# Tuning a minibinder against a cytidylyltransferase

The starting design was a 68-residue minibinder modelled against 2-C-methyl-D-erythritol 4-phosphate cytidylyltransferase from Planctomycetota. Nothing here was measured: every structure and every effect on binding came from computational prediction.

Target sequence: MPSVSVIIAAAGLGLRMGGSVKKPYLELEGRPIFLRSVEKFVGLEVASTSGGPPINVTEIILVVGGAELDYVTAQWGGVISQYATHVRLVQGGGRRQDSVYCGLQSLSEDTEIVLVHDAVRPLVSSEVVKSVMKTAWEKGAVIPAVPIQATVKEADSQNRITRTVDRGGLWMAQTPQGFRKEILLRAYDALAETGEEVTDDAQAVEKLGYPVEIVPGSPSNIKITTPEDLRLATALLQLEAKD

Starting binder: MRKFRYMPYRIIYYINGKGKYIALEFNNYDDAKEFAKRFKERGYEFDPYINDHKYRYDLETEELYRVD

Predicted structure:
Amino acid sequence: MPSVSVIIAAAGLGLRMGGSVKKPYLELEGRPIFLRSVEKFVGLEVASTSGGPPINVTEIILVVGGAELDYVTAQWGGVISQYATHVRLVQGGGRRQDSVYCGLQSLSEDTEIVLVHDAVRPLVSSEVVKSVMKTAWEKGAVIPAVPIQATVKEADSQNRITRTVDRGGLWMAQTPQGFRKEILLRAYDALAETGEEVTDDAQAVEKLGYPVEIVPGSPSNIKITTPEDLRLATALLQLEAKD
Amino acid sequence: MRKFRYMPYRIIYYINGKGKYIALEFNNYDDAKEFAKRFKERGYEFDPYINDHKYRYDLETEELYRVD
């Protein structure tokens, strides 16, 4: 049975940038954003298209900043321990990539597929997650993405437009991003050696020259980074409850 | 020779006795020790382990000893 480990990155999200440092721990309709993100993966499985056994989430690795670890354990440890899928807490590093690497060090030996998910994306659908799991198993590396619909502009340091970018073939990346374990480990080992910085996990894999597939994401799979995003997420949750 | 930069130091926090637990992993001993001290002071029950139960940290003596 192909086993999936999910790394939820709740650390390394710009603690030095002010208000955004608290975003994963803000509450959305009475539950912390990070916890809602964790819950999207609990007990998840998908049938393999190759006729093999189902692909199944067997563990969740929640990567938390050192300053938040006490709060998460004390306030939410009881809730987390009751989930059908085992959750482990791992102390993260200063950058997102450092936190993901901490999570990779915690992987079970039996893990075959790794998903990496932003803790501030609490609205991802099971359909998107299952598509990522299946494609990661079949193709080795995949992300969900949406096409860019708006006109894209480049601007200088004075905020003056320098050109309009041809948006053909451009996509907005989302998470969870899915990989065969050995591919993602190779990518992150290389980053640790070179010191290079990446903005997502796909970029690390791209630097190895390994092809990364796209599957359809969703416009509702928003990343909560501003108070306006939190209001939008609330509205989206209320619509889901009425449907 | 390349080494992984992070080695998990594990603490097992017991919830409602020993039937349910959560594992907490740290990349260095001092952070694990500091966490365990704070949680002991709050009265929480836990049993810290390092390197997948090869070692046990004794919170009273502050000593690390091999258990396997």

The binder's second strand paired with a target strand, with backbone hydrogen bonds from A23 and E25 to the target's L89, and from E25 to its Q91. E25 also formed a salt bridge with the target's R88. Beside this pairing, the binder's I22, L24 and F26 covered a hydrophobic patch made of the target's L69, I80 and L89. The binder's first helix lay against a target helix, where F35 and F39 packed and R38 and R42 paired with the target's D70.

Each trial made several substitutions in the running best, initially this design, and was compared with it.

## The N-terminal loop and the helix face

Trial 1 combined F4Y, R10Y and I15V, and was expected to reduce affinity sharply. F4 had rested on the target's Q105 and I15 on its G77 and G78, while R10 had sat near the like-charged target residue R88. Removing that repulsion might seem helpful, but the variant could not be placed reliably, so the contacts offered no explanation.

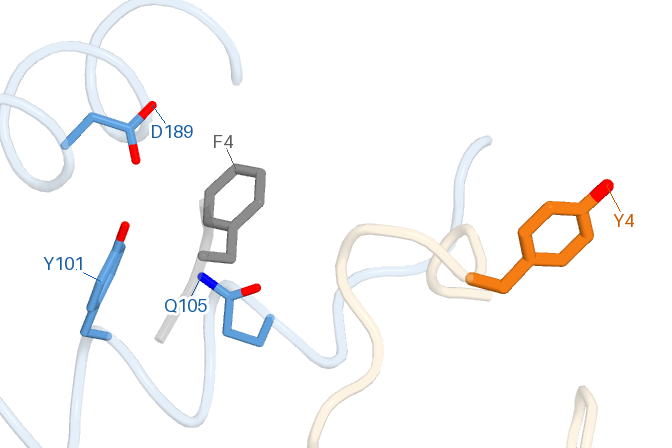
F4Y overlaid on the earlier pose near the target's Y101, Q105 and D189, with the old side chain gray, the new one orange and target residues blue. Each close-up shows one of several predicted models, with close polar atoms joined by dashes; a bond that most other predictions lack is treated as absent in the text.

In trial 2, R2M, Y6I and I22L were expected to reduce affinity. R2 had formed salt bridges with the target's D189 and E193, Y6 had grazed its Q105, and I22 had packed against its I80 and L89. No dependable binding mode emerged. Leucine favors strands less than isoleucine does, which may have mattered, but the cause remained open.

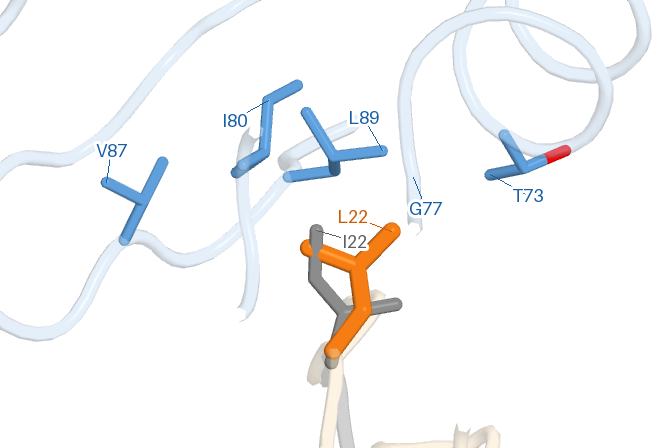
I22L among the target's T73, G77, I80, V87 and L89.

Trial 3 brought together F4Y, F35L and R42Y, with a large expected reduction in affinity. The variant's position on the target was uncertain. Tyrosine could not reproduce the salt bridge from R42 to the target's D70, and leucine changed the shape that F35 had presented to its L69, D70 and T73. Either might have contributed.

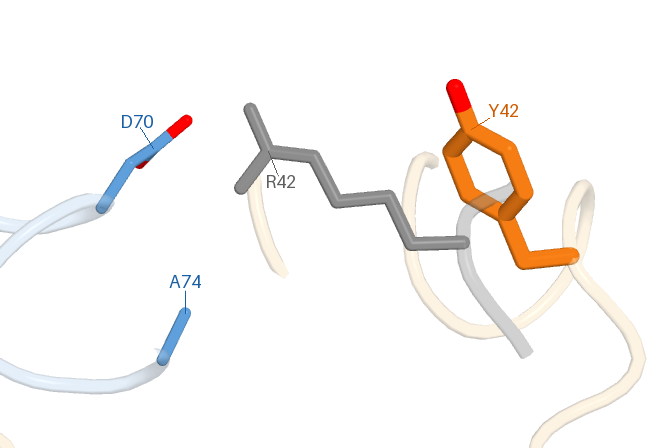
R42Y overlaid on the earlier pose, beside the target's D70 and A74.

Trial 4 introduced I15V, F35R and R42K, which were expected to enhance affinity greatly. R35 still packed on the target's L69 and D70, and added a salt bridge to D70 and a hydrogen bond to the backbone of its G66. Arginine can do both jobs because its charged tip sits on a long hydrocarbon stem. K42 preserved its own bridge to D70, while V15 only brushed the target. The new polar contacts plausibly helped, though their effect was not isolated. All three substitutions entered the running best.

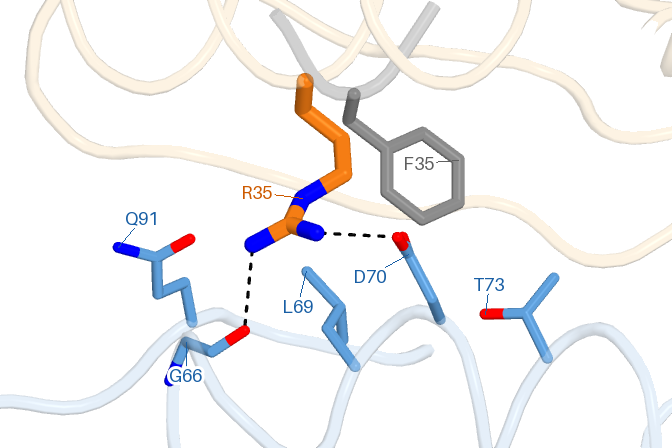
F35R with the target's G66, L69, D70, T73 and Q91.

## The paired strand and its neighbors

R5K, K20S and E25Q, in trial 5, were expected to reduce affinity substantially. R5 had skimmed the target around Q105, and K20 had leaned on its S81. Glutamine has nearly the shape of glutamate but no charge, so it could not retain the salt bridge from E25 to the target's R88. That was a reasonable suspect, although no trustworthy complex was available to inspect.

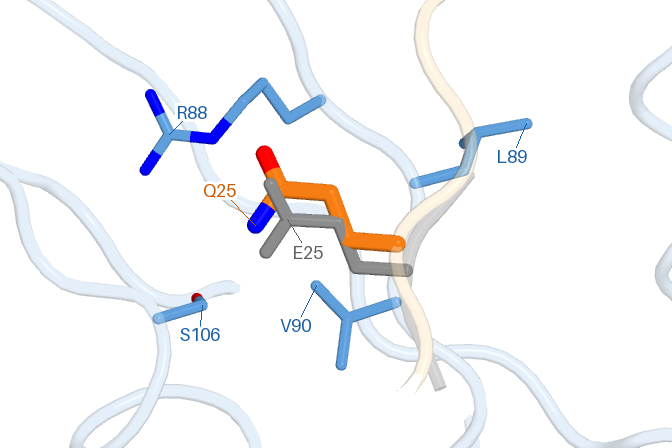
E25Q near the target's R88, L89, V90 and S106.

Trial 6 tested Y6G, K18L and L24P, and a steep reduction in affinity was expected. Y6 had touched the target only lightly and K18 had no lasting contact, but L24 had packed on the target's L69 and L89 from within the paired strand. Proline lacks a backbone NH and fits poorly in strands, so distortion there could explain why the binder found no clear placement.

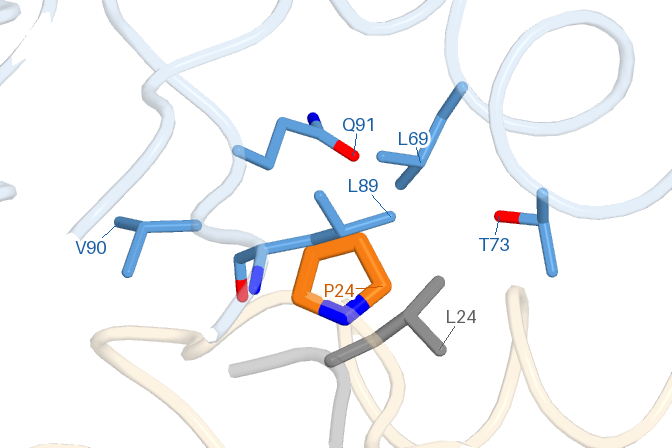
L24P overlaid on the earlier pose, with the target's L69, T73, L89, V90 and Q91.

For trial 7, Y6W, E25N and D31R were expected to reduce affinity heavily, and the docking was again unresolved. Y6 had made only glancing contact, whereas D31 had hydrogen-bonded to the target's Q91. Asparagine at position 25 was both neutral and shorter than glutamate. As in trial 5, losing the charge opposite the target's R88 may have been costly.

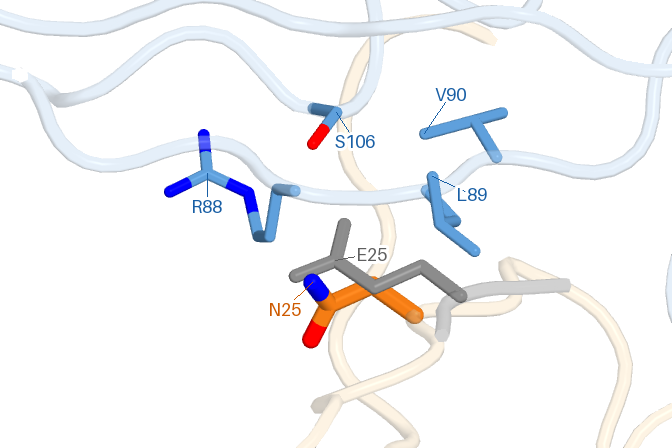
E25N overlaid on the earlier pose, near the target's R88, L89, V90 and S106.

Trial 8 made Y13R, L24M and Y44R, for a large expected reduction in affinity. Y13 had packed on the target's T73, Y44 on its A74, and L24 on its L69 and L89. The prediction gave no convincing arrangement. Methionine kept position 24 hydrophobic, so the likelier problem was replacing two rings with flexible, charged chains against small, uncharged target residues.

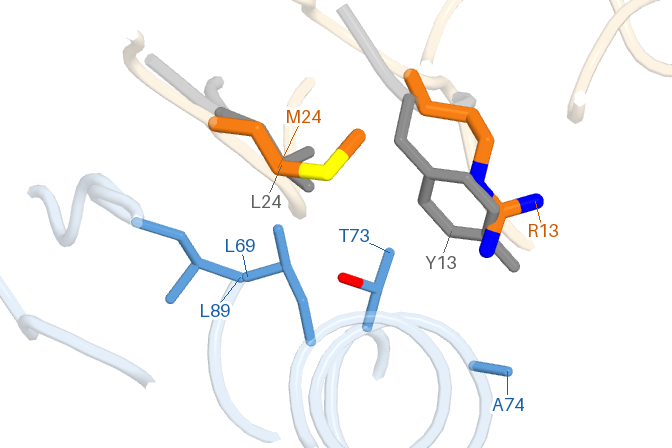
Y13R and L24M overlaid on the earlier pose, with the target's L69, T73, A74 and L89.

## The loops bordering the strands

In trial 9, F4Y, M7L and K40A were expected to enhance affinity. M7 had only grazed the target, whereas L7 packed against its Q105 and S106. Y4 moved from a light touch on Q105 to packing on the target's E59 and H86, and the binder's Y6 settled on the target's R88 as A23 lost that contact. Position 40 stayed out of the interface. A better-seated N-terminal loop probably helped, and this variant became the running best. F4Y had also appeared in trials 1 and 3, a reminder that a losing combination does not condemn each member.

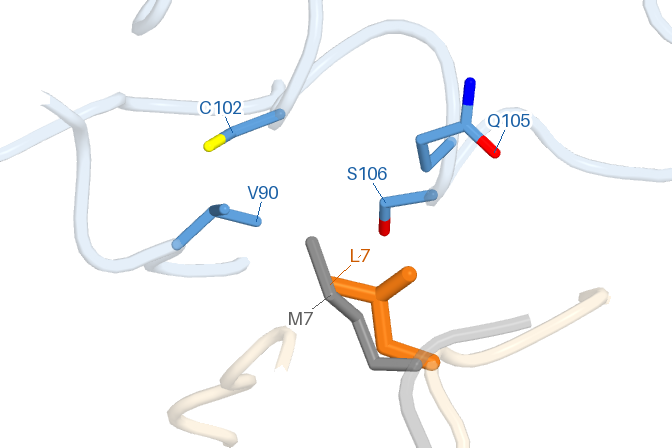
M7L beside the target's V90, C102, Q105 and S106.

Trial 10 combined R2Y, L7F and A23G, and affinity was expected to be greatly reduced. R2 no longer had a steady partner, but L7 had packed on the target's Q105 and S106, and A23 had hydrogen-bonded to the backbone of its L89. No pose could be assigned with confidence. Phenylalanine may have been too bulky, or glycine may have loosened the paired strand.

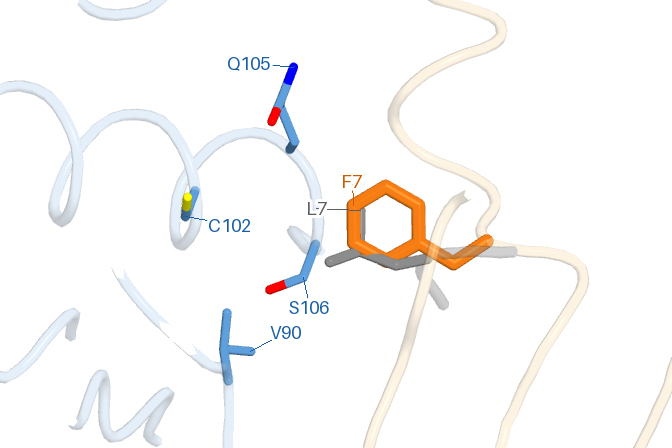
L7F beside the target's V90, C102, Q105 and S106.

With Y6D, V15Q and R38A, trial 11 was expected to reduce affinity considerably. D6 traded packing on the target's R88 for a salt bridge to it. Q15 merely skimmed the target helix where V15 had packed on G78, and the binder's F39 lost contact with the target's T73. A38, like R38, scarcely reached the target's D70, but removed a positive charge near it. The new salt bridge apparently could not offset these losses.

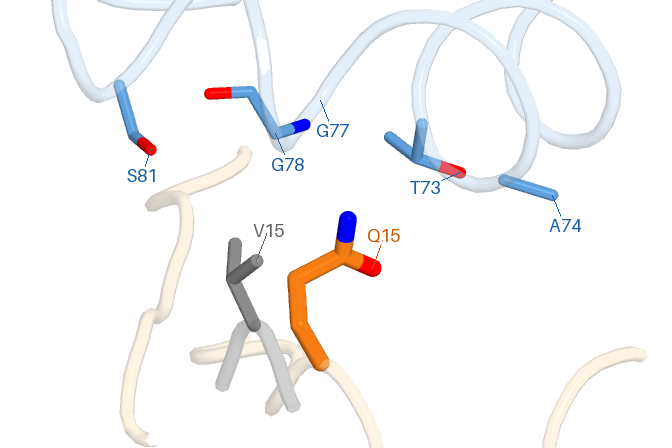
V15Q facing the target's T73, A74, G77, G78 and S81.

## The helix contacts and the interface rim

Trial 12 introduced A23P, R35A and R38E, with a severe expected reduction in affinity and no well-defined complex. Proline probably disturbed the backbone pairing between A23 and the target's L89. Alanine stripped away the side chain that had reached the target's G66, L69 and D70, and E38 put a negative charge near that same aspartate. These possible causes could not be separated.

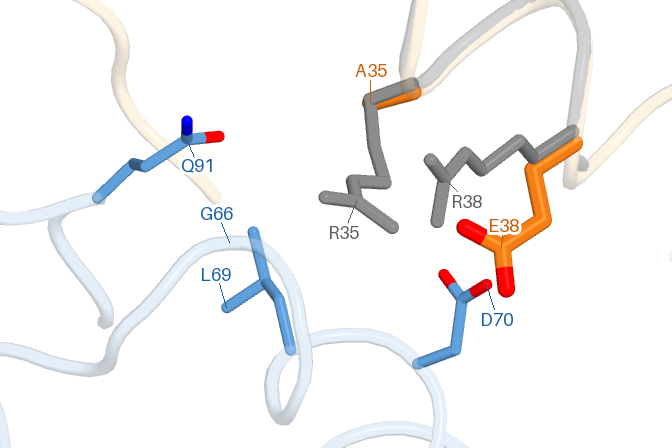
R35A and R38E overlaid on the earlier pose, with the target's G66, L69, D70 and Q91.

R2H, Y13F and L24M, in trial 13, were expected to leave affinity about the same. H2 brushed the target's T58 and D110, and F13 packed on its T73 as tyrosine had. M24 kept the target's L89 but exchanged L69 for T73. This tolerance of methionine pointed further toward the arginines as the trouble in trial 8. The running best was unchanged.

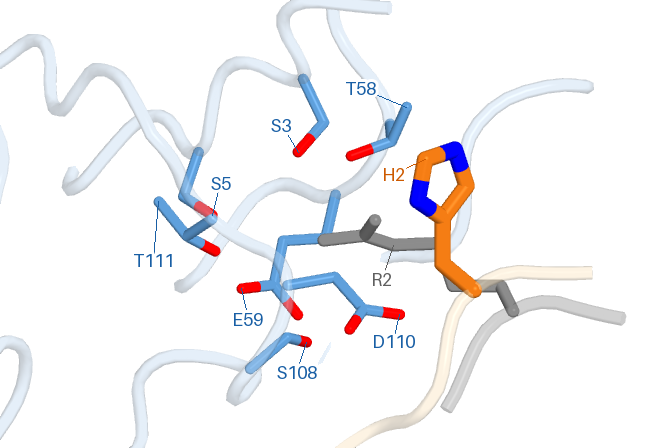
R2H near the target's T58, E59, S108 and D110.

Trial 14 made Y13F, Y21S and R35T, which were expected to enhance affinity. F13 stayed on the target's T73, and S21, like Y21, hardly touched its S81. T35 gave up the salt bridge to the target's D70 and the hydrogen bond to its G66. Meanwhile, the binder's R38 and F39 gained packing on D70, and L24 regained the target's T73. A smaller residue at position 35 may have let its neighbors settle closer. All three substitutions were carried forward.

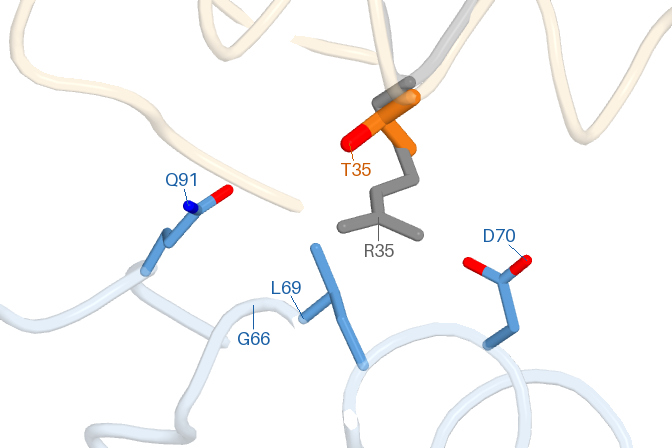
R35T with the target's G66, L69, D70 and Q91.

In trial 15, F13Y, T35R and Y65I produced no appreciable change in expected affinity. R35 recovered its bonds to the target's G66 and D70, while R38 lost its packing on D70. Y13 still met the target's T73, and position 65 made no stable contact. Arginine and threonine thus seemed to offer comparable ways of arranging this helix face, and the running best stood.

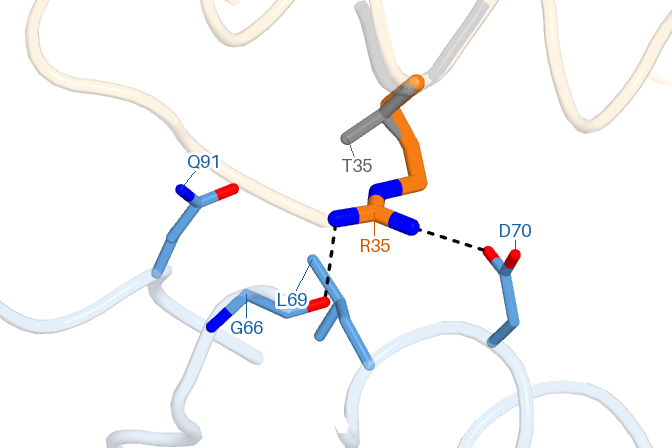
T35R with the target's G66, L69, D70 and Q91.

G19E, S21Y and D30E made up trial 16, and expected affinity was essentially unchanged. Positions 19 and 30 had no persistent target contact before or after, and either residue at 21 only grazed the target's S81, so none was adopted. Trials 15 and 16 between them reversed every substitution of trial 14 without a clear cost, leaving the source of that gain unresolved.

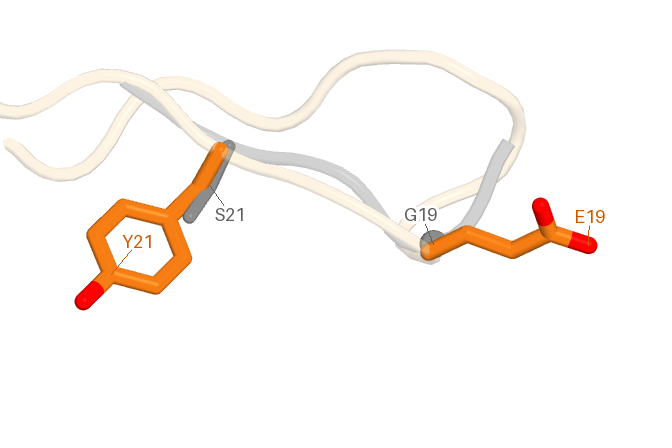
S21Y and G19E, with no target residue close enough to be drawn.

Trial 17 tested Y6V, L7M and F26L, which were expected to reduce affinity strongly. V6 lost the packing on the target's R88, M7 only just reached its Q105, and L26 kept its Q91 but left L69. The binder shifted, pulling F13 and L24 off the target's T73, although V15, K20 and A23 found new contacts. The original side chains may have jointly braced the pose.

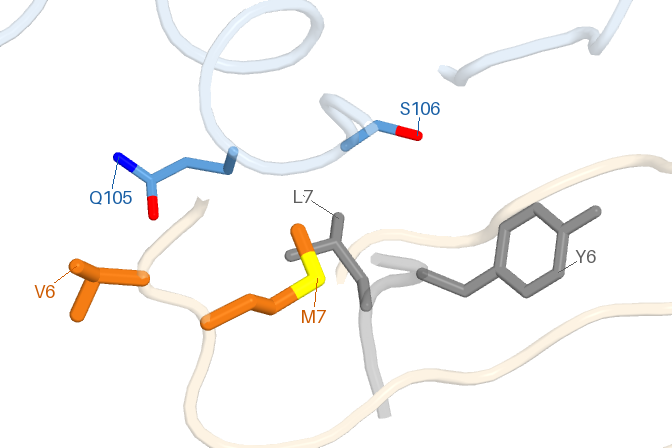
L7M and Y6V near the target's Q105 and S106, with the old binder laid onto the new pose.

## The interface as a whole

The best design overall came from trial 14. It carried F4Y, M7L, Y13F, I15V, Y21S, F35T, K40A and R42K, had a confidently modelled interface, and was expected to have much higher affinity than the start.

Final binder: MRKYRYLPYRIIFYVNGKGKSIALEFNNYDDAKETAKRFAEKGYEFDPYINDHKYRYDLETEELYRVD

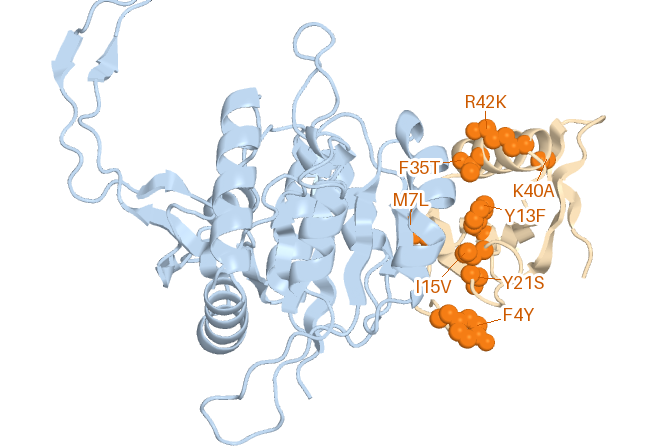
The final complex, with the target pale blue, the binder pale orange and side chains that differ from the start shown as orange spheres.

Because substitutions always came in groups, preferences at single positions remain inferences. The predictions favor an intact binder strand paired with the target's L89 and Q91. They favor glutamate at binder position 25, facing the target's R88 and S106, and hydrophobic side chains at 22, 24 and 26 over the target's L69, I80 and L89.

Along the target helix, they favor positive charges at binder positions 38 and 42 near D70, aromatic rings at 13, 39 and 44 against T73 and A74, and a compact hydrophobic residue at 15 over G78. Position 35 accepted either arginine or threonine. In the binder's N-terminal loop, they favor tyrosine at 6 on the target's R88 and leucine at 7 on its Q105 and S106.

The predictions argue against proline or glycine in the paired strand, neutralizing E25, placing an acid near the target's D70, and exchanging the packing rings for charged chains, even when doing so creates a salt bridge.